Engineer: The binder, a nanobody, covers a mostly helical surface and nearby loops on a SAM domain-containing protein from Daphnia.

Target: MPSITKEMNTSGDNLNPAKPKPKATRPKPVYLWTTYDVQKWFRRHCSDFYTVYSDKMIQNGICGRALLRMNDISLERLGIQNAEHREEIWRQITKLRLKADILEMKDMEIRCKLNQEYKA

Starting nanobody: QVQLQESGGGLVQAGGSLRLSCAASGRTFSDYNMGWFRQAPGKEREFVAAISALTGITYDADSVKGRFAISRDNAKNTVYLQMNSLKPEDTAVYYCAAAGSYSLRLLLSPEAYWGQGTQVTVSS

Structure prediction before any mutation:
Amino acid sequence: MPSITKEMNTSGDNLNPAKPKPKATRPKPVYLWTTYDVQKWFRRHCSDFYTVYSDKMIQNGICGRALLRMNDISLERLGIQNAEHREEIWRQITKLRLKADILEMKDMEIRCKLNQEYKA
Amino acid sequence: QVQLQESGGGLVQAGGSLRLSCAASGRTFSDYNMGWFRQAPGKEREFVAAISALTGITYDADSVKGRFAISRDNAKNTVYLQMNSLKPEDTAVYYCAAAGSYSLRLLLSPEAYWGQGTQVTVSS
Repeated sequence: MPSITKEMNTSGDNLNPAKPKPKATRPKPVYLWTTYDVQKWFRRHCSDFYTVYSDKMIQNGICGRALLRMNDISLERLGIQNAEHREEIWRQITKLRLKADILEMKDMEIRCKLNQEYKA
Repeated sequence: QVQLQESGGGLVQAGGSLRLSCAASGRTFSDYNMGWFRQAPGKEREFVAAISALTGITYDADSVKGRFAISRDNAKNTVYLQMNSLKPEDTAVYYCAAAGSYSLRLLLSPEAYWGQGTQVTVSS
């Protein structure tokens, strides 16, 4: 069995994106997330709140586009009355928005070099 | 529905600076992701920089990183590209683009709005 080189795991893969390449299995863009995709994210990243609030998100049809636009006021309107819960959920949404923006900007640069447009 | 007008292009010596402006008219400017692209004669269109409507984060292409900076002024409905340490390779027509806020990828889609471009020429 070829040995798995730990140094590649630590030194090369995370810190040396010398040439970003298009990946065949890129993460689904958040703006295309269905309500099910949002639930999976919510369970993974807001696990303390999943059992309490997942139904409210389902009932309101929160898809990726809606999730990305949420703020403290909209979370309260969703029925999340505890301010500390809203703060943590909003923190996770903010992290998601930043990560999505960075990935999409890098992908856009790659596609422009390949003369490829995105479909709407 | 959104009209974009670039200005600020011109002829400049290598090592010099220019600031491009892109004035937007029409709907709510603050809701649009904004970007700059460029195209030199006989070459493919190249991404230069973008700024997110939702997060305010900016991204510069590797070819201009550290030399160019995108910014926006929502009160004036204007996006800027500050270009420093200009090189002859930066010679191109620069285009401003706008797309809806839910995905930055839309800047590179048929639904994006584009200006008519402004010429930047960098002599050595």

Analyst: Every structure and outcome here is a model's prediction, with no binding measured. Numbering runs sequentially along each chain, without an antibody scheme.

Engineer: The first candidate edits binder Tyr59 to Asp. This CDR2 tyrosine lies against target Met105, Lys106 and Glu109, hydrogen-bonding to Glu109. Would it beat the starting design?

Analyst: Probably not; it is predicted to fall far short. No reliable pose emerges. Aspartate likely sacrifices the ring's packing and brings negative charge near Glu109.

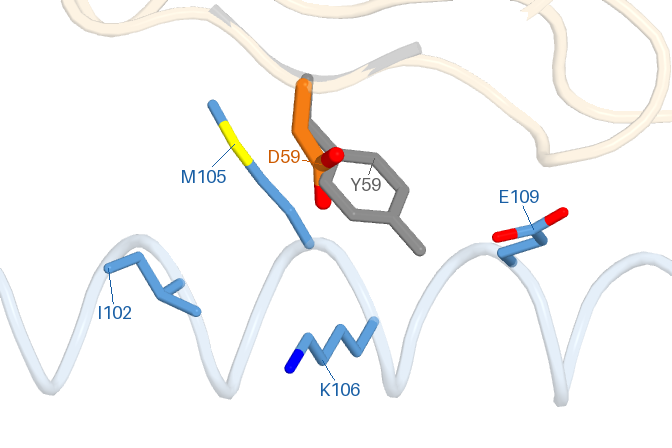
Tyr59 to Asp, overlaid on the earlier pose near target Met105 and Glu109, with old side chains gray, new orange and target residues blue. These views use one predicted model apiece and draw its polar contacts as dashes; a bond that most other predictions lack is treated as absent in the text.

Engineer: Take Leu54 to Ala in CDR2 with Pro110 to Tyr in CDR3. The leucine grazes target Leu68 and Arg97, the proline Glu117 and Tyr118. Gain, loss or no change?

Analyst: A large predicted loss, with no dependable pose. Such light contacts don't explain it, though proline may help shape the loop.

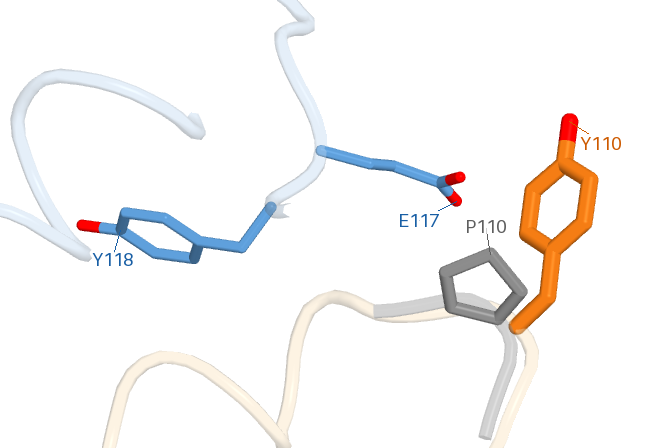
Pro110 to Tyr, overlaid on the earlier pose beside target Glu117 and Tyr118.

Engineer: CDR3 Ser101 hydrogen-bonds to target Arg69. How does Ser101 to Tyr affect the bound state?

Analyst: The model has it stabilised, making this the incumbent, our best so far. Tyrosine rests against Arg69, plausibly because aromatic rings suit arginine's flat, charged end. That apparently outweighs losing binder Arg45's salt bridge to target Glu117.

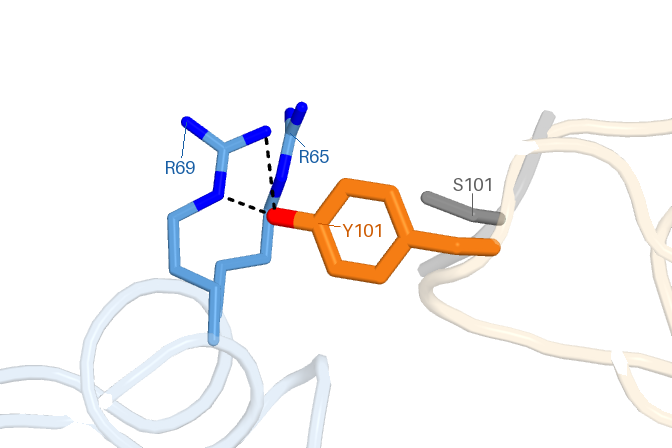
Ser101 to Tyr, with target Arg65 and Arg69.

Engineer: Consider Ile57 to Val with Ser103 to Gly. The CDR2 isoleucine contacts target Met105; the CDR3 serine meets Tyr31 and hydrogen-bonds to Glu104. Is the hold reduced?

Analyst: No, the predicted hold is about the same, so the incumbent stays. Both smaller residues only brush the target, but the Arg45 salt bridge returns and binder Arg105's backbone bonds to target Glu104, perhaps compensating.

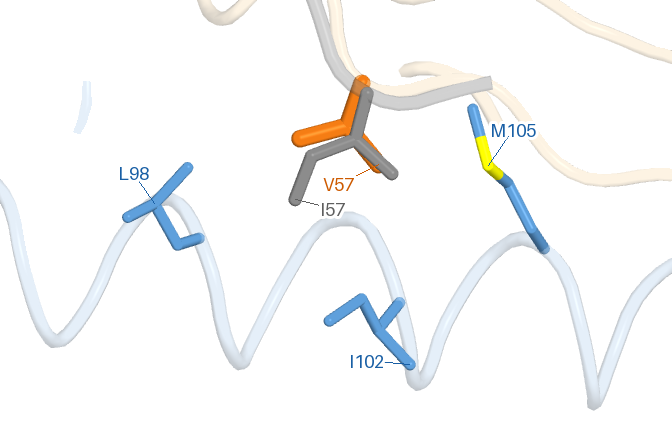
Ile57 to Val, with target Leu98, Ile102 and Met105.

Engineer: Binder Tyr101 rests on target Arg69, and Tyr102 on Tyr31 and Arg65. Does editing both to Trp gain binding?

Analyst: Yes, a gain is predicted, and both edits enter the incumbent. Trp101 reaches both arginines, while Trp102 keeps the same partners. Broader rings probably cover this patch better, though neither edit earns the credit alone.

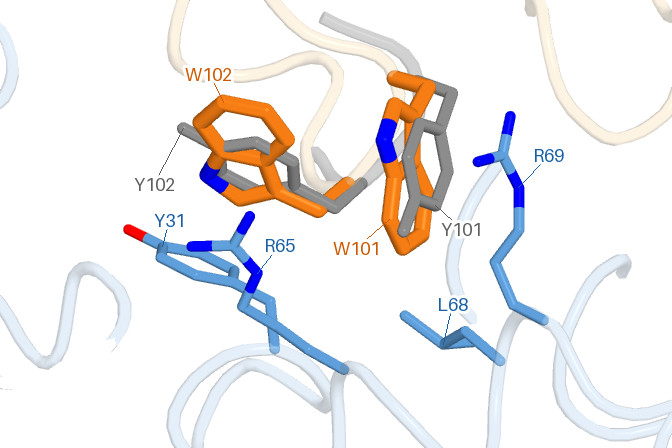
Tyr101 and Tyr102 to Trp, with target Tyr31, Arg65 and Arg69.

Engineer: CDR3 Leu107 sits against target Met108. What does Leu107 to Thr do to engagement?

Analyst: Probably much weaker engagement, and the model cannot settle on a pose. Shorter, more polar threonine likely covers the greasy methionine poorly.

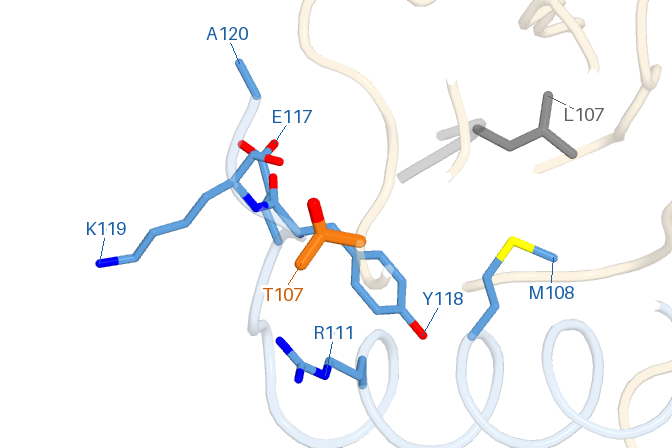
Leu107 to Thr, overlaid on the earlier pose near target Met108 and Tyr118.

Engineer: CDR3 Ser109 contacts target Tyr118. Would Ser109 to Leu beat the incumbent?

Analyst: Probably not; its predicted binding is weaker. Leucine finds no lasting contact, and binder Arg105 leaves target Pro29 and Tyr118. Extra bulk may disturb the loop.

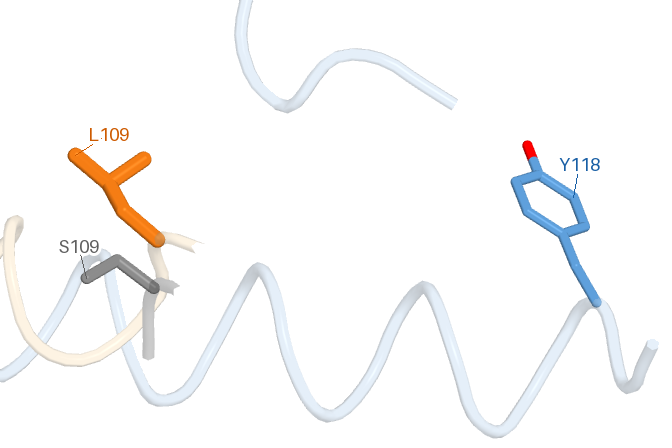
Ser109 to Leu, with target Tyr118.

Engineer: Now Ile57 to Met with Ser103 to Gly. The isoleucine contacts target Asp101 and Met105; the serine still meets Tyr31 and Glu104. Gain, loss or no change?

Analyst: A predicted gain, and the incumbent takes both edits. Each new residue only skims the target, but binder Tyr59 trades target Glu109 for a hydrogen bond to Asp101, and framework Phe47 reaches Met105. The benefit may lie in that rearrangement.

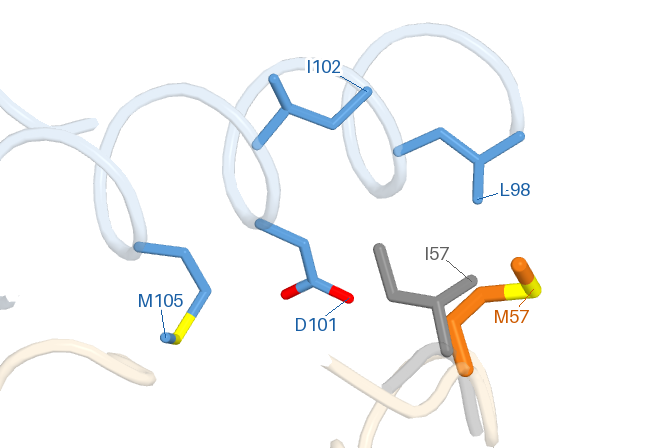
Ile57 to Met, with target Leu98, Asp101 and Met105.

Engineer: What happens to the bound state with Thr55 to His and Trp101 to Gln? The CDR2 threonine contacts target Arg97 and Leu98 and hydrogen-bonds to Asp101; the tryptophan spans Arg65 and Arg69.

Analyst: It is strongly destabilised in the model. The binder shifts, histidine has no stable contact, and glutamine merely grazes Arg97. Removing either anchor could be responsible.

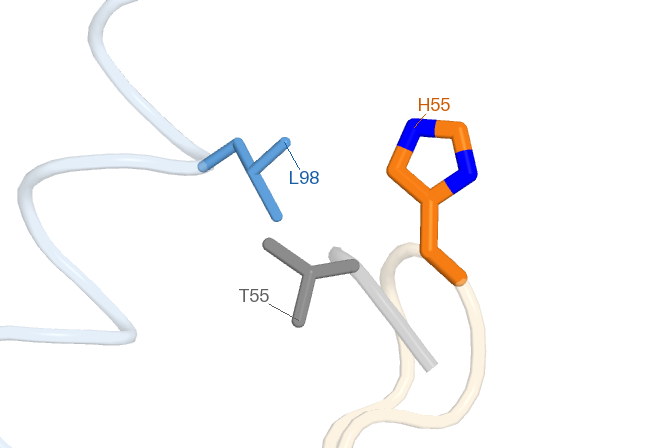
Thr55 to His near target Leu98, with the old binder overlaid on the new pose.

Engineer: CDR3 Arg105 forms a salt bridge with target Asp107, hydrogen-bonds to Tyr31 and Glu104, and touches Pro29 and Tyr118. Does Arg105 to Phe reduce the hold?

Analyst: Yes, the predicted hold drops sharply. Phenylalanine keeps the backbone bond to Glu104 and contacts Asp107, Met108 and Arg111, but packing apparently cannot replace the salt bridge and the Tyr31 bond.

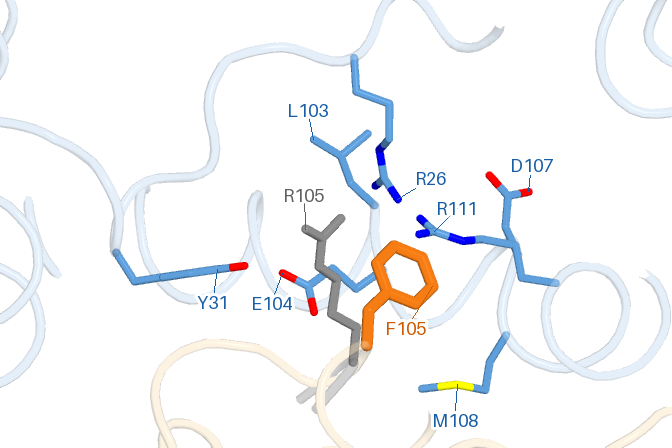
Arg105 to Phe, with target Tyr31, Glu104, Asp107 and Arg111.

Engineer: CDR2 Ser52 hydrogen-bonds to target Asp101, and Ser109 now just brushes Tyr118. Does Ser52 to Gly with Ser109 to Tyr gain binding?

Analyst: No, it is predicted to lose heavily. The pose moves, tyrosine finds no steady partner, and both Gly52 and binder Tyr59 lack the former bonds to Asp101. The missing hydroxyl, the added bulk or both may matter.

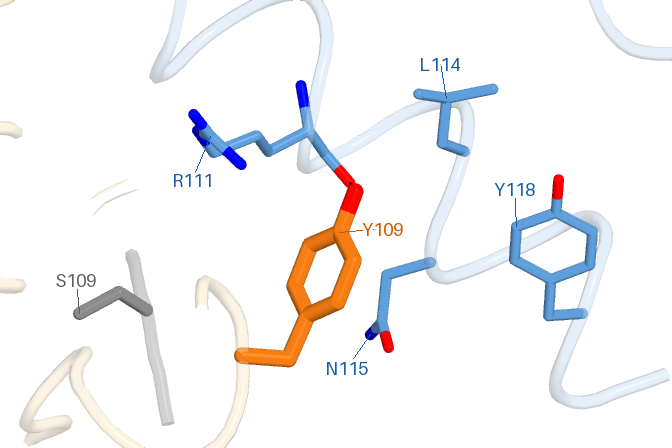
Ser109 to Tyr, with target Arg111, Asn115 and Tyr118.

Engineer: What about engagement after Trp102 to Tyr with Ser109 to Leu? The tryptophan lies on target Tyr31 and Arg65, the serine lightly on Tyr118.

Analyst: Probably far weaker, with no trustworthy pose. Leucine already hurt alone, so the smaller ring may not be the main cause.

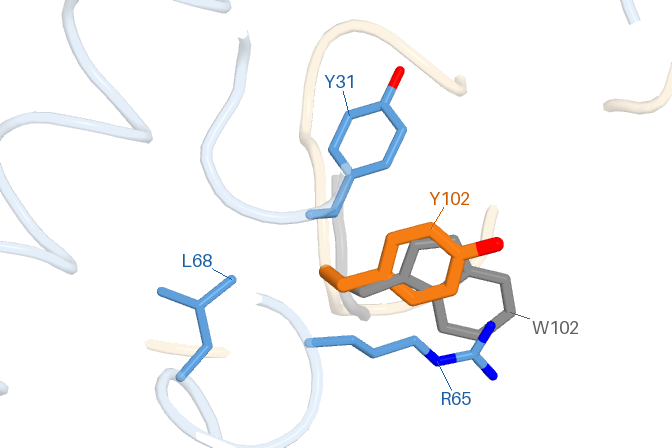
Trp102 to Tyr, overlaid on the earlier pose near target Tyr31 and Arg65.

Engineer: Would Trp101 to Glu with Gly103 to Met beat the incumbent? The tryptophan covers target Arg65 and Arg69; the glycine skims Tyr31 and Glu104.

Analyst: Probably not; it falls far behind in the prediction and has no settled pose. Glutamate gives up the ring, and methionine may crowd the loop, but their effects are inseparable here.

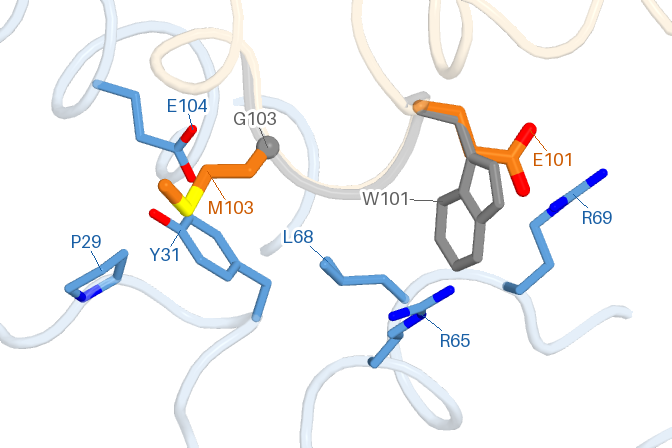
Trp101 to Glu and Gly103 to Met, overlaid on the earlier pose near target Tyr31, Arg69 and Glu104.

Engineer: In CDR3, Leu104 contacts target Asp101 and Met105, its backbone bonding to Glu104, while Leu106 touches Tyr31. Gain, loss or no change from Leu104 to Lys with Leu106 to Ala?

Analyst: A large predicted loss, leaving the pose unresolved. Despite the nearby acids, these positions plausibly need hydrophobic packing, though either edit could dominate.

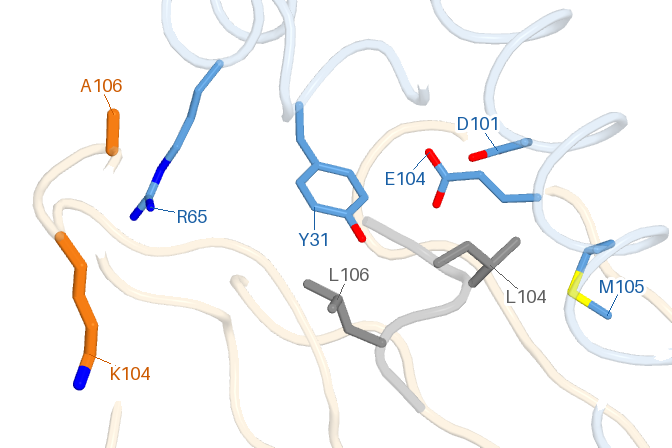
Leu104 to Lys and Leu106 to Ala, overlaid on the earlier pose near target Tyr31, Asp101 and Met105.

Engineer: How does Trp101 to Asp alone affect the bound state, given that ring's contacts with target Arg65 and Arg69?

Analyst: The modelled complex is greatly destabilised. Aspartate forms a salt bridge with Arg69, but binder Asp31 loses its own. Seemingly one bridge just replaces another, while the aromatic cover disappears.

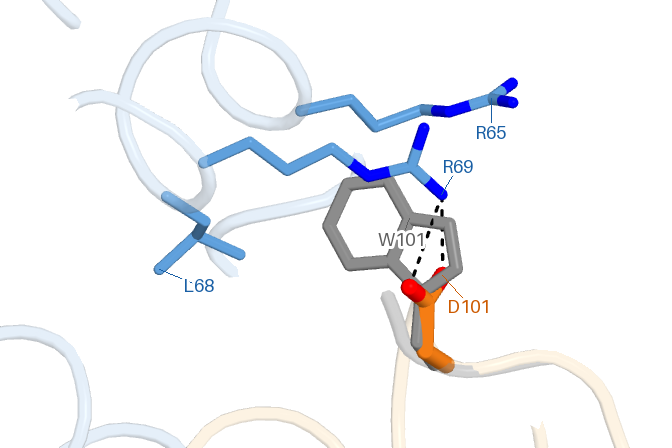
Trp101 to Asp, with target Arg65, Leu68 and Arg69.

Engineer: CDR1 Asp31 pairs with target Arg69, and binder Arg105 with target Asp107. Does editing both to Trp reduce the hold?

Analyst: Yes, severely, in the prediction. Trp31 makes no consistent contact. Trp105 touches Pro29, Glu104, Asp107 and Arg111, but both salt bridges are gone, the likely cost.

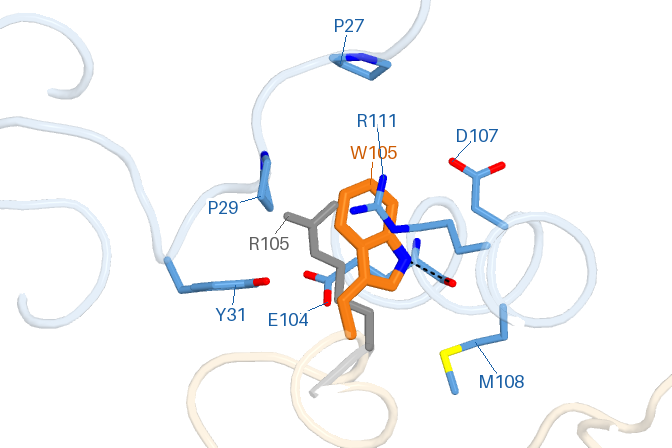
Arg105 to Trp, with target Pro29, Glu104, Asp107 and Arg111.

Engineer: Which design is best overall?

Analyst: The incumbent with Met57, Trp101, Trp102 and Gly103. It has a confidently modelled interface and is predicted to bind far better than the start.

Final nanobody: QVQLQESGGGLVQAGGSLRLSCAASGRTFSDYNMGWFRQAPGKEREFVAAISALTGMTYDADSVKGRFAISRDNAKNTVYLQMNSLKPEDTAVYYCAAAGWWGLRLLLSPEAYWGQGTQVTVSS

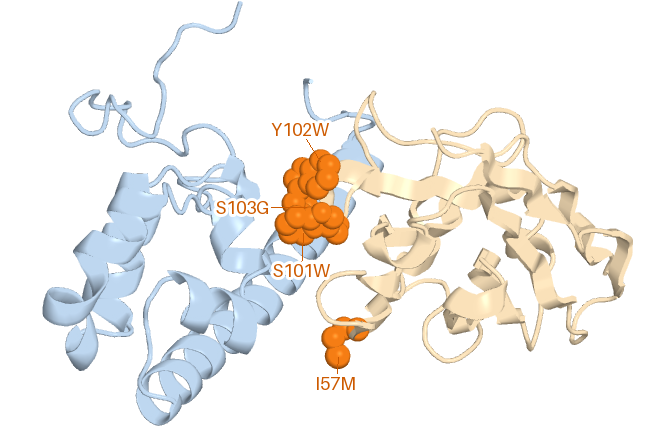
The final complex, target pale blue and binder pale orange, with side chains that differ from the start as orange spheres.

Engineer: What does this target want from a binder?

Analyst: The predictions favor large aromatics at binder positions 101 and 102, over target Arg65, Arg69 and Tyr31. They favor keeping binder Arg105 paired with target Asp107 and, less certainly, binder Asp31 with target Arg69. Binder Ser52, Thr55 and Tyr59 supply hydrogen bonds to target Asp101, while Phe47 and the CDR3 leucines provide hydrophobic cover, chiefly around target Met105, Met108 and Cys112.

They argue against acids at binder positions 59 and 101, aromatics at 105, threonine at 107 and bulk at 109. Matching a target charge seems a poor trade when it costs an aromatic contact.